# Side-chain swaps in a nanobody against a DUF3870 domain-containing protein

The target is a DUF3870 domain-containing protein from Micrococcales.

Target sequence: MPDSSGPPPAAGPTIFLTGEAKSPSNNPITTQWGLFFIGLVVDTETHVIRAADCTATLSLTVDFVRELLVGRSLLEDDALVESITDRYHGSSQRALAAAVRSAAAKYRDLAADPPDMTP

Starting nanobody, numbered sequentially along the chain: EVKLVESGGGLVQPGGSLRLSCAASGFTISGYIMGWYRQTPGKQRDLVADITTSGLTAYGDSVKGRFTISRDNTKNTVYLQMNSLKPEDTAVYYCAARTRGTVRPPYWGQGTQVTVSS

Co-folded model of the target and the binder:
């Protein structure tokens, strides 16, 4: 068997950011936590989400959110929201979509120059 | 001195095409993630497309399928082919260079105006 003792290839440079939103008041998640949060690890070279987590009562919910988001570009938040709308039929659907929009906006803000670009 | 100079902007009718070029001097683009950004008055610059050192591309939602970024390291130049142009594509387009681990590019061109109007 080939020797695989060398280090794995270096992960691309990544950053961590969050997205936040309120769920409806009768949503068990927001009653328990107050806000709906997602956390994303994003590869800044490719803009791809490498890891995702969210506030949820069920571990199955967190696992499915990872399935929807990981491997996808944060630049394509319209497509992410469409996937949530189509495939995530939990009471926190709108909150999850809004949290993704929040994270994508923060990411674009990190890349943006202010209107004043003096060197 | 590091410089990025955009060219190829102009006035075009909806549905038309333009090809932008970005010529780099003072450094070689081969080691950089090169990108195109655009800005309308009163708004932040938006990433349109970028291309890694190995040629991997990424596009913003509004341009995917219509725009193509490419690089020619031998000419030290990056291109943006813009097809099926819409009035919403009207903006100043900037070329930029960044390295891995940065989201905000440290090096920017001066921009070229693209106007899509009948």
């Amino acid at each position: 068997m080939p020797d695989s003792s060398g280090p794995p290839p270096a992960a691309g440079p990544t950053i961590f950011l969050t997205g936040e939103a309120k769920s409806p008041s009768n949503n068990p998640i927001t009653t328990q936590w107050g806000l709906f949060f997602i956390g994303l690890v994003v590869d800044t070279e490719t803009h791809v989400i490498r890891a995702a987590d969210c506030t949820a009562t069920l571990s199955l919910t967190v696992d499915f959110v990872r399935e929807l988001l990981v491997g996808r570009s944060l630049l394509e938040d319209d497509a992410l929201v469409e996937s949530i709308t189509d495939r995530y039929h939990g009471s926190s659907q709108r909150a999850l979509a809004a949290a993704v929009r929040s994270a994508a906006a923060k990411y674009r803000d990190l890349a943006a120059d202010p209107p004043d670009m003096t060197p | 001195e590091v410089k990025l100079v955009e060219s190829g902007g102009g006035l075009v009718q909806p549905g038309g095409s333009l090809r932008l070029s970005c010529a780099a001097s003072g450094f070689t683009i081969s080691g950089y993630i090169m990108g195109w950004y655009r800005q309308t008055p009163g708004k932040q610059r938006d990433l349109v497309a970028d291309i890694t050192t190995s040629g991997l591309t990424a596009y913003g939602d509004s341009v995917k399928g219509r725009f193509t970024i490419s690089r020619d390291n031998t000419k030290n130049t990056v291109y943006l082919q813009m097809n099926s142009l819409k009035p919403e594509d009207t903006a100043v387009y900037y070329c930029a260079a960044r390295t891995r681990g940065t989201v905000r590019p440290p090096y920017w061109g001066q921009g070229t105006q693209v106007t899509v109007s009948s």

All structures and binding effects described here are computed, and none has been measured.

Step 1. Think of D50H as a large downgrade to predicted binding. In the starting design, binder Asp50 in CDR2 rests against target His47 and hydrogen-bonds to it. With histidine there, no reliable binding arrangement emerges. A compact carboxylate probably suits the target's imidazole better than a second, bulkier ring does. The start remains the running best.

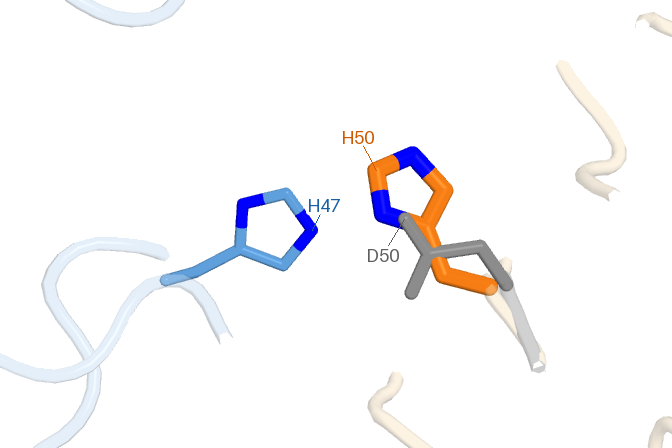
D50H is overlaid on the earlier pose beside target His47, with the old side chain gray, the new one orange and the target blue. Throughout, dashed lines are the polar contacts of just the one model drawn; the text follows the consensus of the predictions, so the two can differ.

Step 2. For Y59M, the predicted binding verdict is favorable. Tyrosine and methionine at this CDR2 position both only graze target Leu75 and Glu76. Two hydrogen bonds appear elsewhere, between the binder's Leu47 backbone and target Arg108, and between binder Asp61 and the target's Ala79 backbone. The flexible methionine may let the neighboring framework settle closer. Y59M is carried forward.

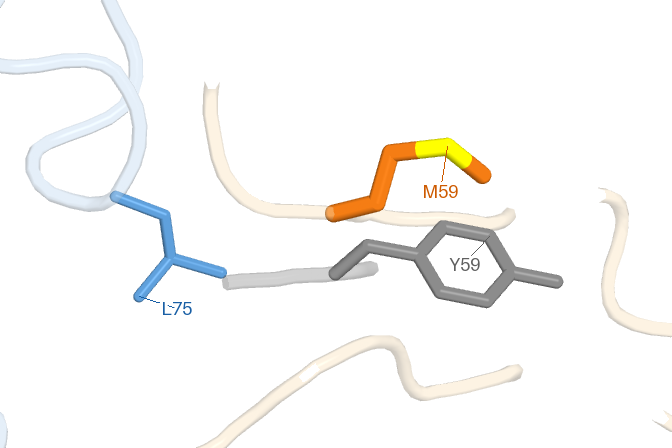
Y59M is shown with target Leu75.

Step 3. With A58V present, the binder's hold on the target is expected to loosen sharply. Binder Ala58 in CDR2 lightly brushes target Thr46, His47 and Leu75, whereas the valine variant cannot be placed with confidence. Extra bulk here may disturb how the surrounding surfaces meet, and the running best keeps alanine.

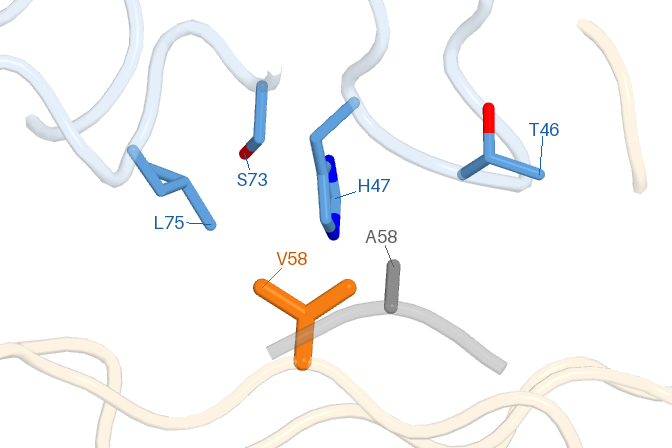
A58V is shown with target Thr46, His47, Ser73 and Leu75.

Step 4. Predicted affinity with R98H is severely compromised. Binder Arg98 in CDR3 hydrogen-bonds to both the target's Thr44 backbone and its His47. The variant has no dependable pose, probably because histidine is too short and has too few donors to bridge those sites. The swap is dropped.

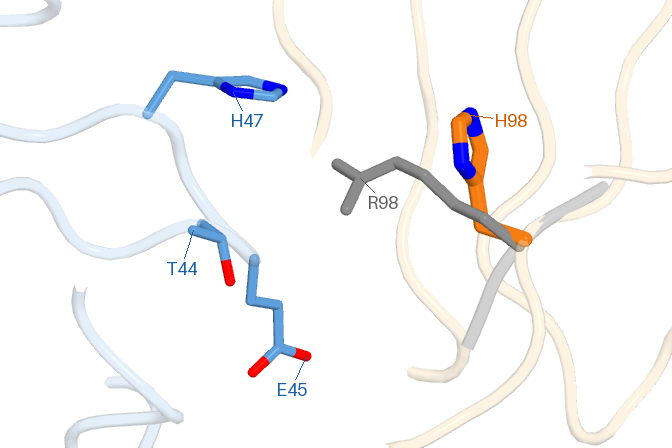
R98H is overlaid on the earlier pose with target Thr44, Glu45 and His47.

Step 5. Should the binder carry I33L, its modelled affinity falls steeply. Binder Ile33 in CDR1 lies against target Glu45, and leucine leaves the docking uncertain. The two side chains share their size and nonpolar character, so the position of the branch seems to matter. Ile33 stays.

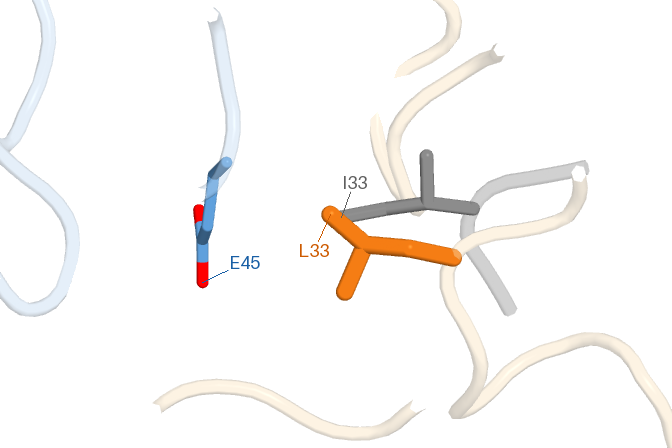
I33L is shown with target Glu45.

Step 6. As a result of R104H, computed affinity decreases greatly. Binder Arg104 in CDR3 runs along target Ala112, Asp113 and Pro114, forming a salt bridge with the aspartate. Histidine, shorter and mostly uncharged, retains only the Pro114 contact. The missing charge pair is a likely cause, and the running best is unchanged.

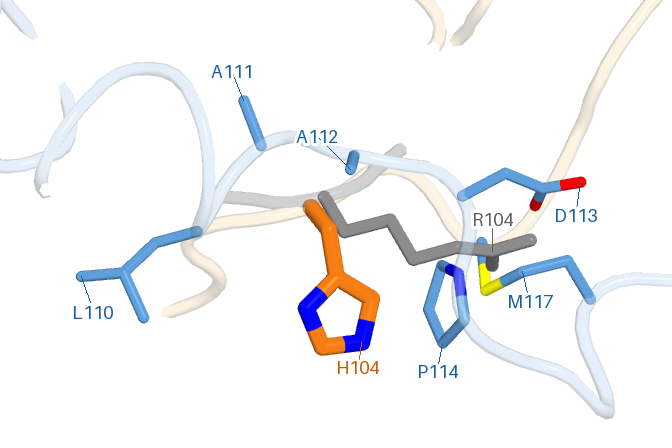
R104H is shown with the target stretch from Leu110 to Pro114 and with Met117.

Step 7. R98L amounts to a major downgrade in predicted binding. Leucine's side chain cannot make the hydrogen bonds that binder Arg98 forms with the target's Thr44 backbone and His47, and no convincing complex results. Together with R98H, this suggests that the position needs both reach and donors. Arginine is retained.

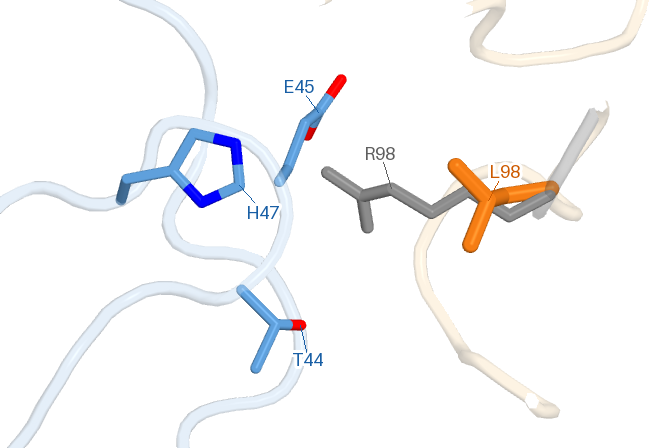
R98L is overlaid on the earlier pose with target Thr44, Glu45 and His47.

Step 8. The computed verdict on D50L is strongly unfavorable. Leucine roughly matches the shape of binder Asp50 but cannot hydrogen-bond to target His47, and the variant's placement is unresolved. Filling the space appears insufficient without the polar pairing, so Asp50 stays.

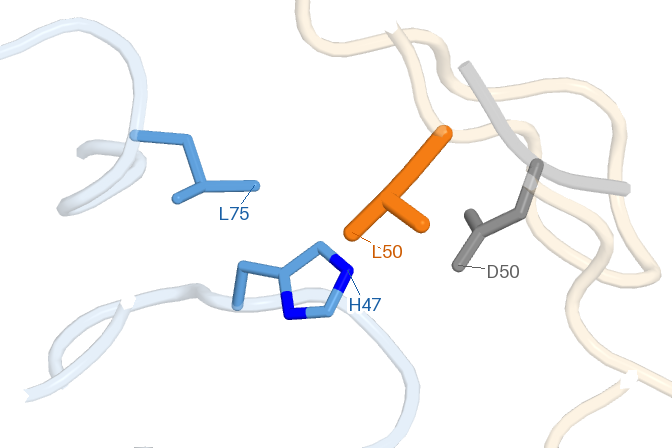
D50L is shown with target His47 and Leu75.

Step 9. With V103W in place, the modelled hold on the target loosens greatly. Binder Val103 in CDR3 nestles among target Thr44, Leu110 and Ala111. Tryptophan yields no trustworthy pose, plausibly because its indole is too large for that patch. The swap is discarded.

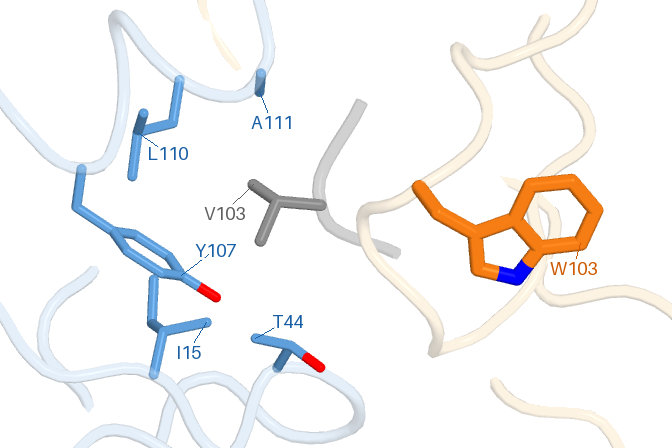
V103W is overlaid on the earlier pose with target Ile15, Thr44, Tyr107, Leu110 and Ala111.

Step 10. Expected affinity with V103K is badly compromised. A long, charged side chain replaces the valine that fits against target Thr44, Leu110 and Ala111, and the binder finds no well-defined seat. Both swaps at this position point to a preference for something compact and nonpolar. Val103 remains.

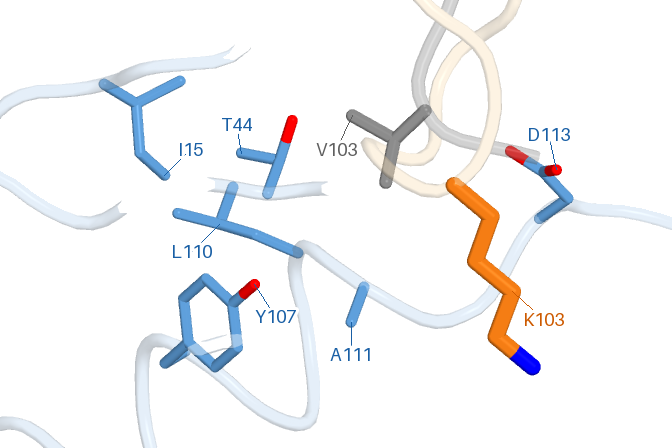
V103K is shown with target Ile15, Thr44, Tyr107, Leu110, Ala111 and Asp113.

Step 11. Should the binder carry G101Y, its predicted affinity rises. Binder Gly101 in CDR3 scarcely reaches target Pro13 and Thr44, whereas tyrosine packs against Pro13. Aromatic rings pair well with proline, which may outweigh the accompanying loss of contact between binder Thr52 and target Glu45. The running best becomes Y59M/G101Y.

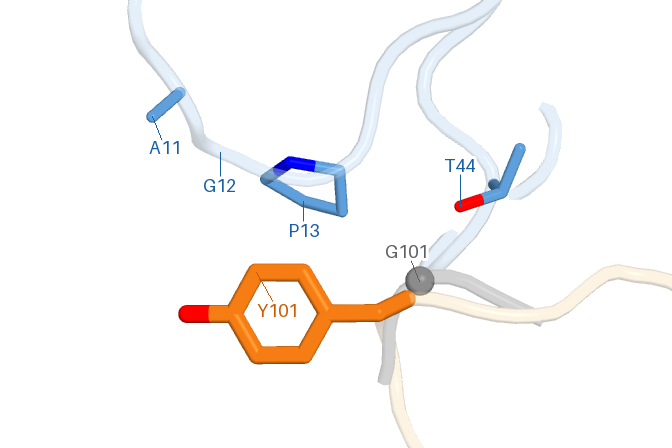
G101Y is shown with target Ala11, Gly12, Pro13 and Thr44.

Step 12. As a result of R104K, modelled affinity decreases sharply. In the running best, binder Arg104 contacts target Ala111 and forms a salt bridge with Asp113, but lysine merely skims Pro114. The pose shifts, and binder Asp46 and Leu47 lose their packing against target Arg108 and His47, respectively. Positive charge alone seems inadequate: the length and forked head of arginine, which histidine also lacks, probably matter. Arg104 is kept.

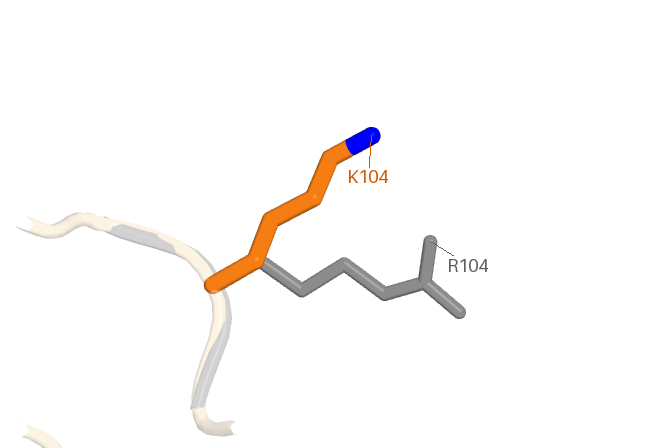
R104K is shown with the earlier binder overlaid on the new pose.

Step 13. Think of P106L as an upgrade to predicted binding. Neither proline nor leucine at this CDR3 position touches the target consistently, so the contacts do not explain the gain. Releasing proline's constraint on the loop backbone is one possibility. The running best becomes Y59M/G101Y/P106L.

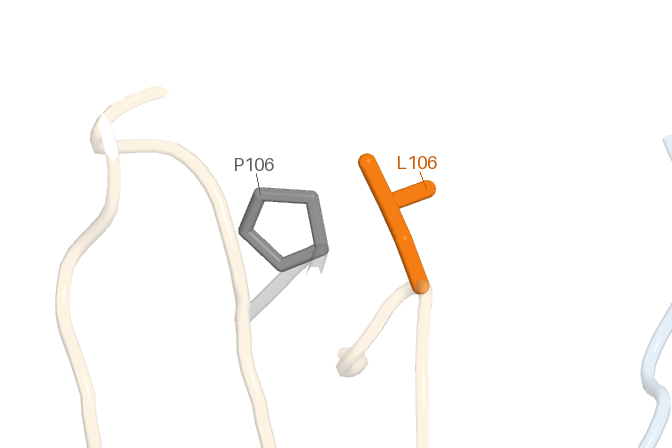
P106L is shown in close-up on the binder.

Step 14. For R98L on this updated design, the predicted verdict is again strongly unfavorable. Binder Arg98 now hydrogen-bonds to the target's Glu45 backbone as well as to its Thr44 backbone and His47. Leucine offers none of these bonds and gives no reliable pose. The intervening gains apparently cannot compensate, and the swap is dropped.

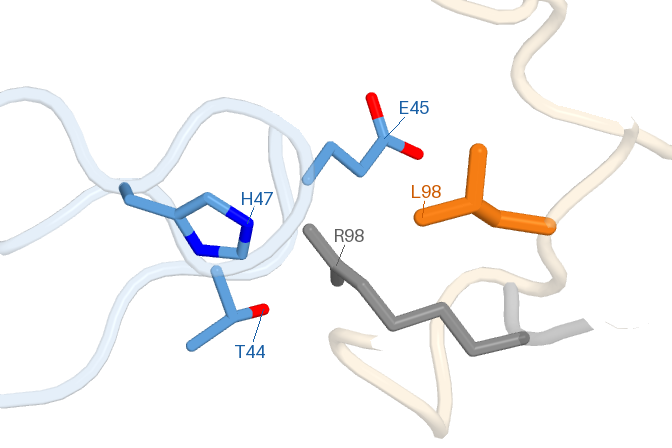
R98L is shown with target Thr44, Glu45 and His47.

Step 15. With A58Y present, the binder's grip is predicted to loosen greatly. Tyrosine presses against target His47 and Leu75, which alanine only brushes, and binder Gln44 gains a hydrogen bond to target Asp109. However, target Arg108 loses its salt bridge with binder Asp46 and its hydrogen bond to the binder's Leu47 backbone, while Leu47 comes away from target Leu75. As with valine, added bulk seems to upset the surrounding fit. Ala58 stays.

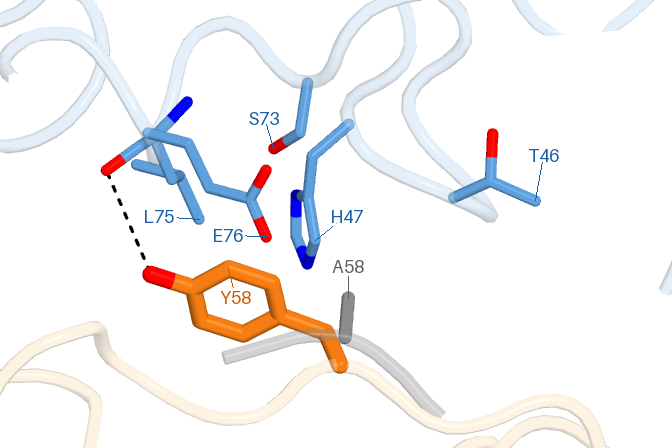
A58Y is shown with target Thr46, His47, Ser73, Leu75 and Glu76.

Step 16. Computed affinity with R100F is heavily compromised. Like binder Arg100 in CDR3, phenylalanine lies against target Pro13 and Glu45 and hydrogen-bonds through its backbone to target Thr44. The salt bridge with Glu45 disappears, as does the bond from binder Arg98 to that residue's backbone. Since the packing survives, these polar losses are the likely cause. The running best keeps arginine.

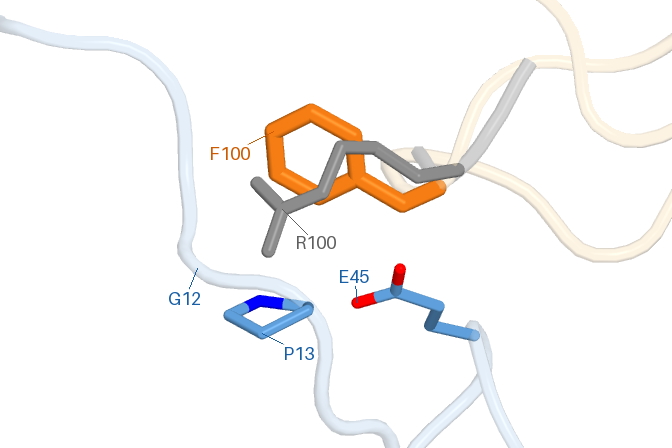
R100F is shown with target Gly12, Pro13 and Glu45.

Step 17. Should the binder carry T102S, its expected affinity holds roughly steady. Both residues at this CDR3 position make only glancing contact with target Thr44, so threonine's extra methyl group appears to contribute little. The swap is not carried forward.

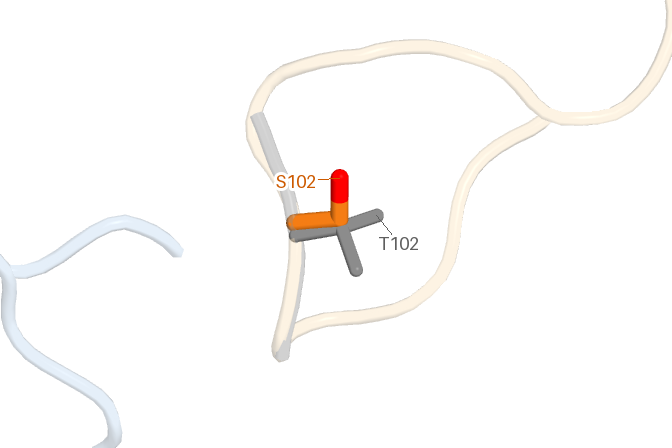
T102S is shown in close-up on the binder.

The best design overall is Y59M/G101Y/P106L. It is predicted to bind far better than the start, and its interface is modelled with confidence.

Final sequence: EVKLVESGGGLVQPGGSLRLSCAASGFTISGYIMGWYRQTPGKQRDLVADITTSGLTAMGDSVKGRFTISRDNTKNTVYLQMNSLKPEDTAVYYCAARTRYTVRPLYWGQGTQVTVSS

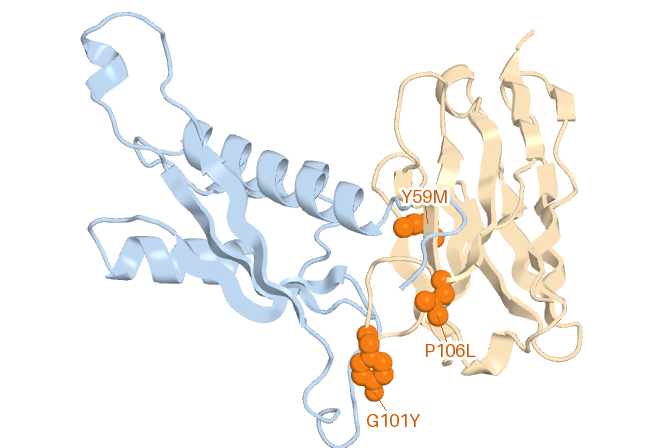
The final complex is shown with the target pale blue, the binder pale orange and the side chains from Y59M/G101Y/P106L as orange spheres.

Against this target, the predictions favor a binder with closely matched polar groups. Binder Asp50 supplies a short acidic partner for target His47, and Arg98 links that histidine to the target backbone at Thr44 and Glu45. Binder Arg100 and Arg104 pair with target Glu45 and Asp113, and even lysine is a poor substitute at 104. The framework adds salt bridges from binder Asp46 and Lys64 to target Arg108 and Glu76, although no swap tests them directly.

Around these bonds, the predictions favor a branched isoleucine at binder position 33, a small alanine at 58, a compact nonpolar valine at 103 and a tyrosine ring at 101 against target Pro13. Binder Met59 and Leu106 appear to help indirectly, and position 102 accepts threonine or serine. The swaps to avoid are those that add bulk at 58, put a large or charged residue at 103, move the branch at 33, or replace Asp50, Arg98, Arg100 or Arg104 with side chains that cannot reproduce their bonds.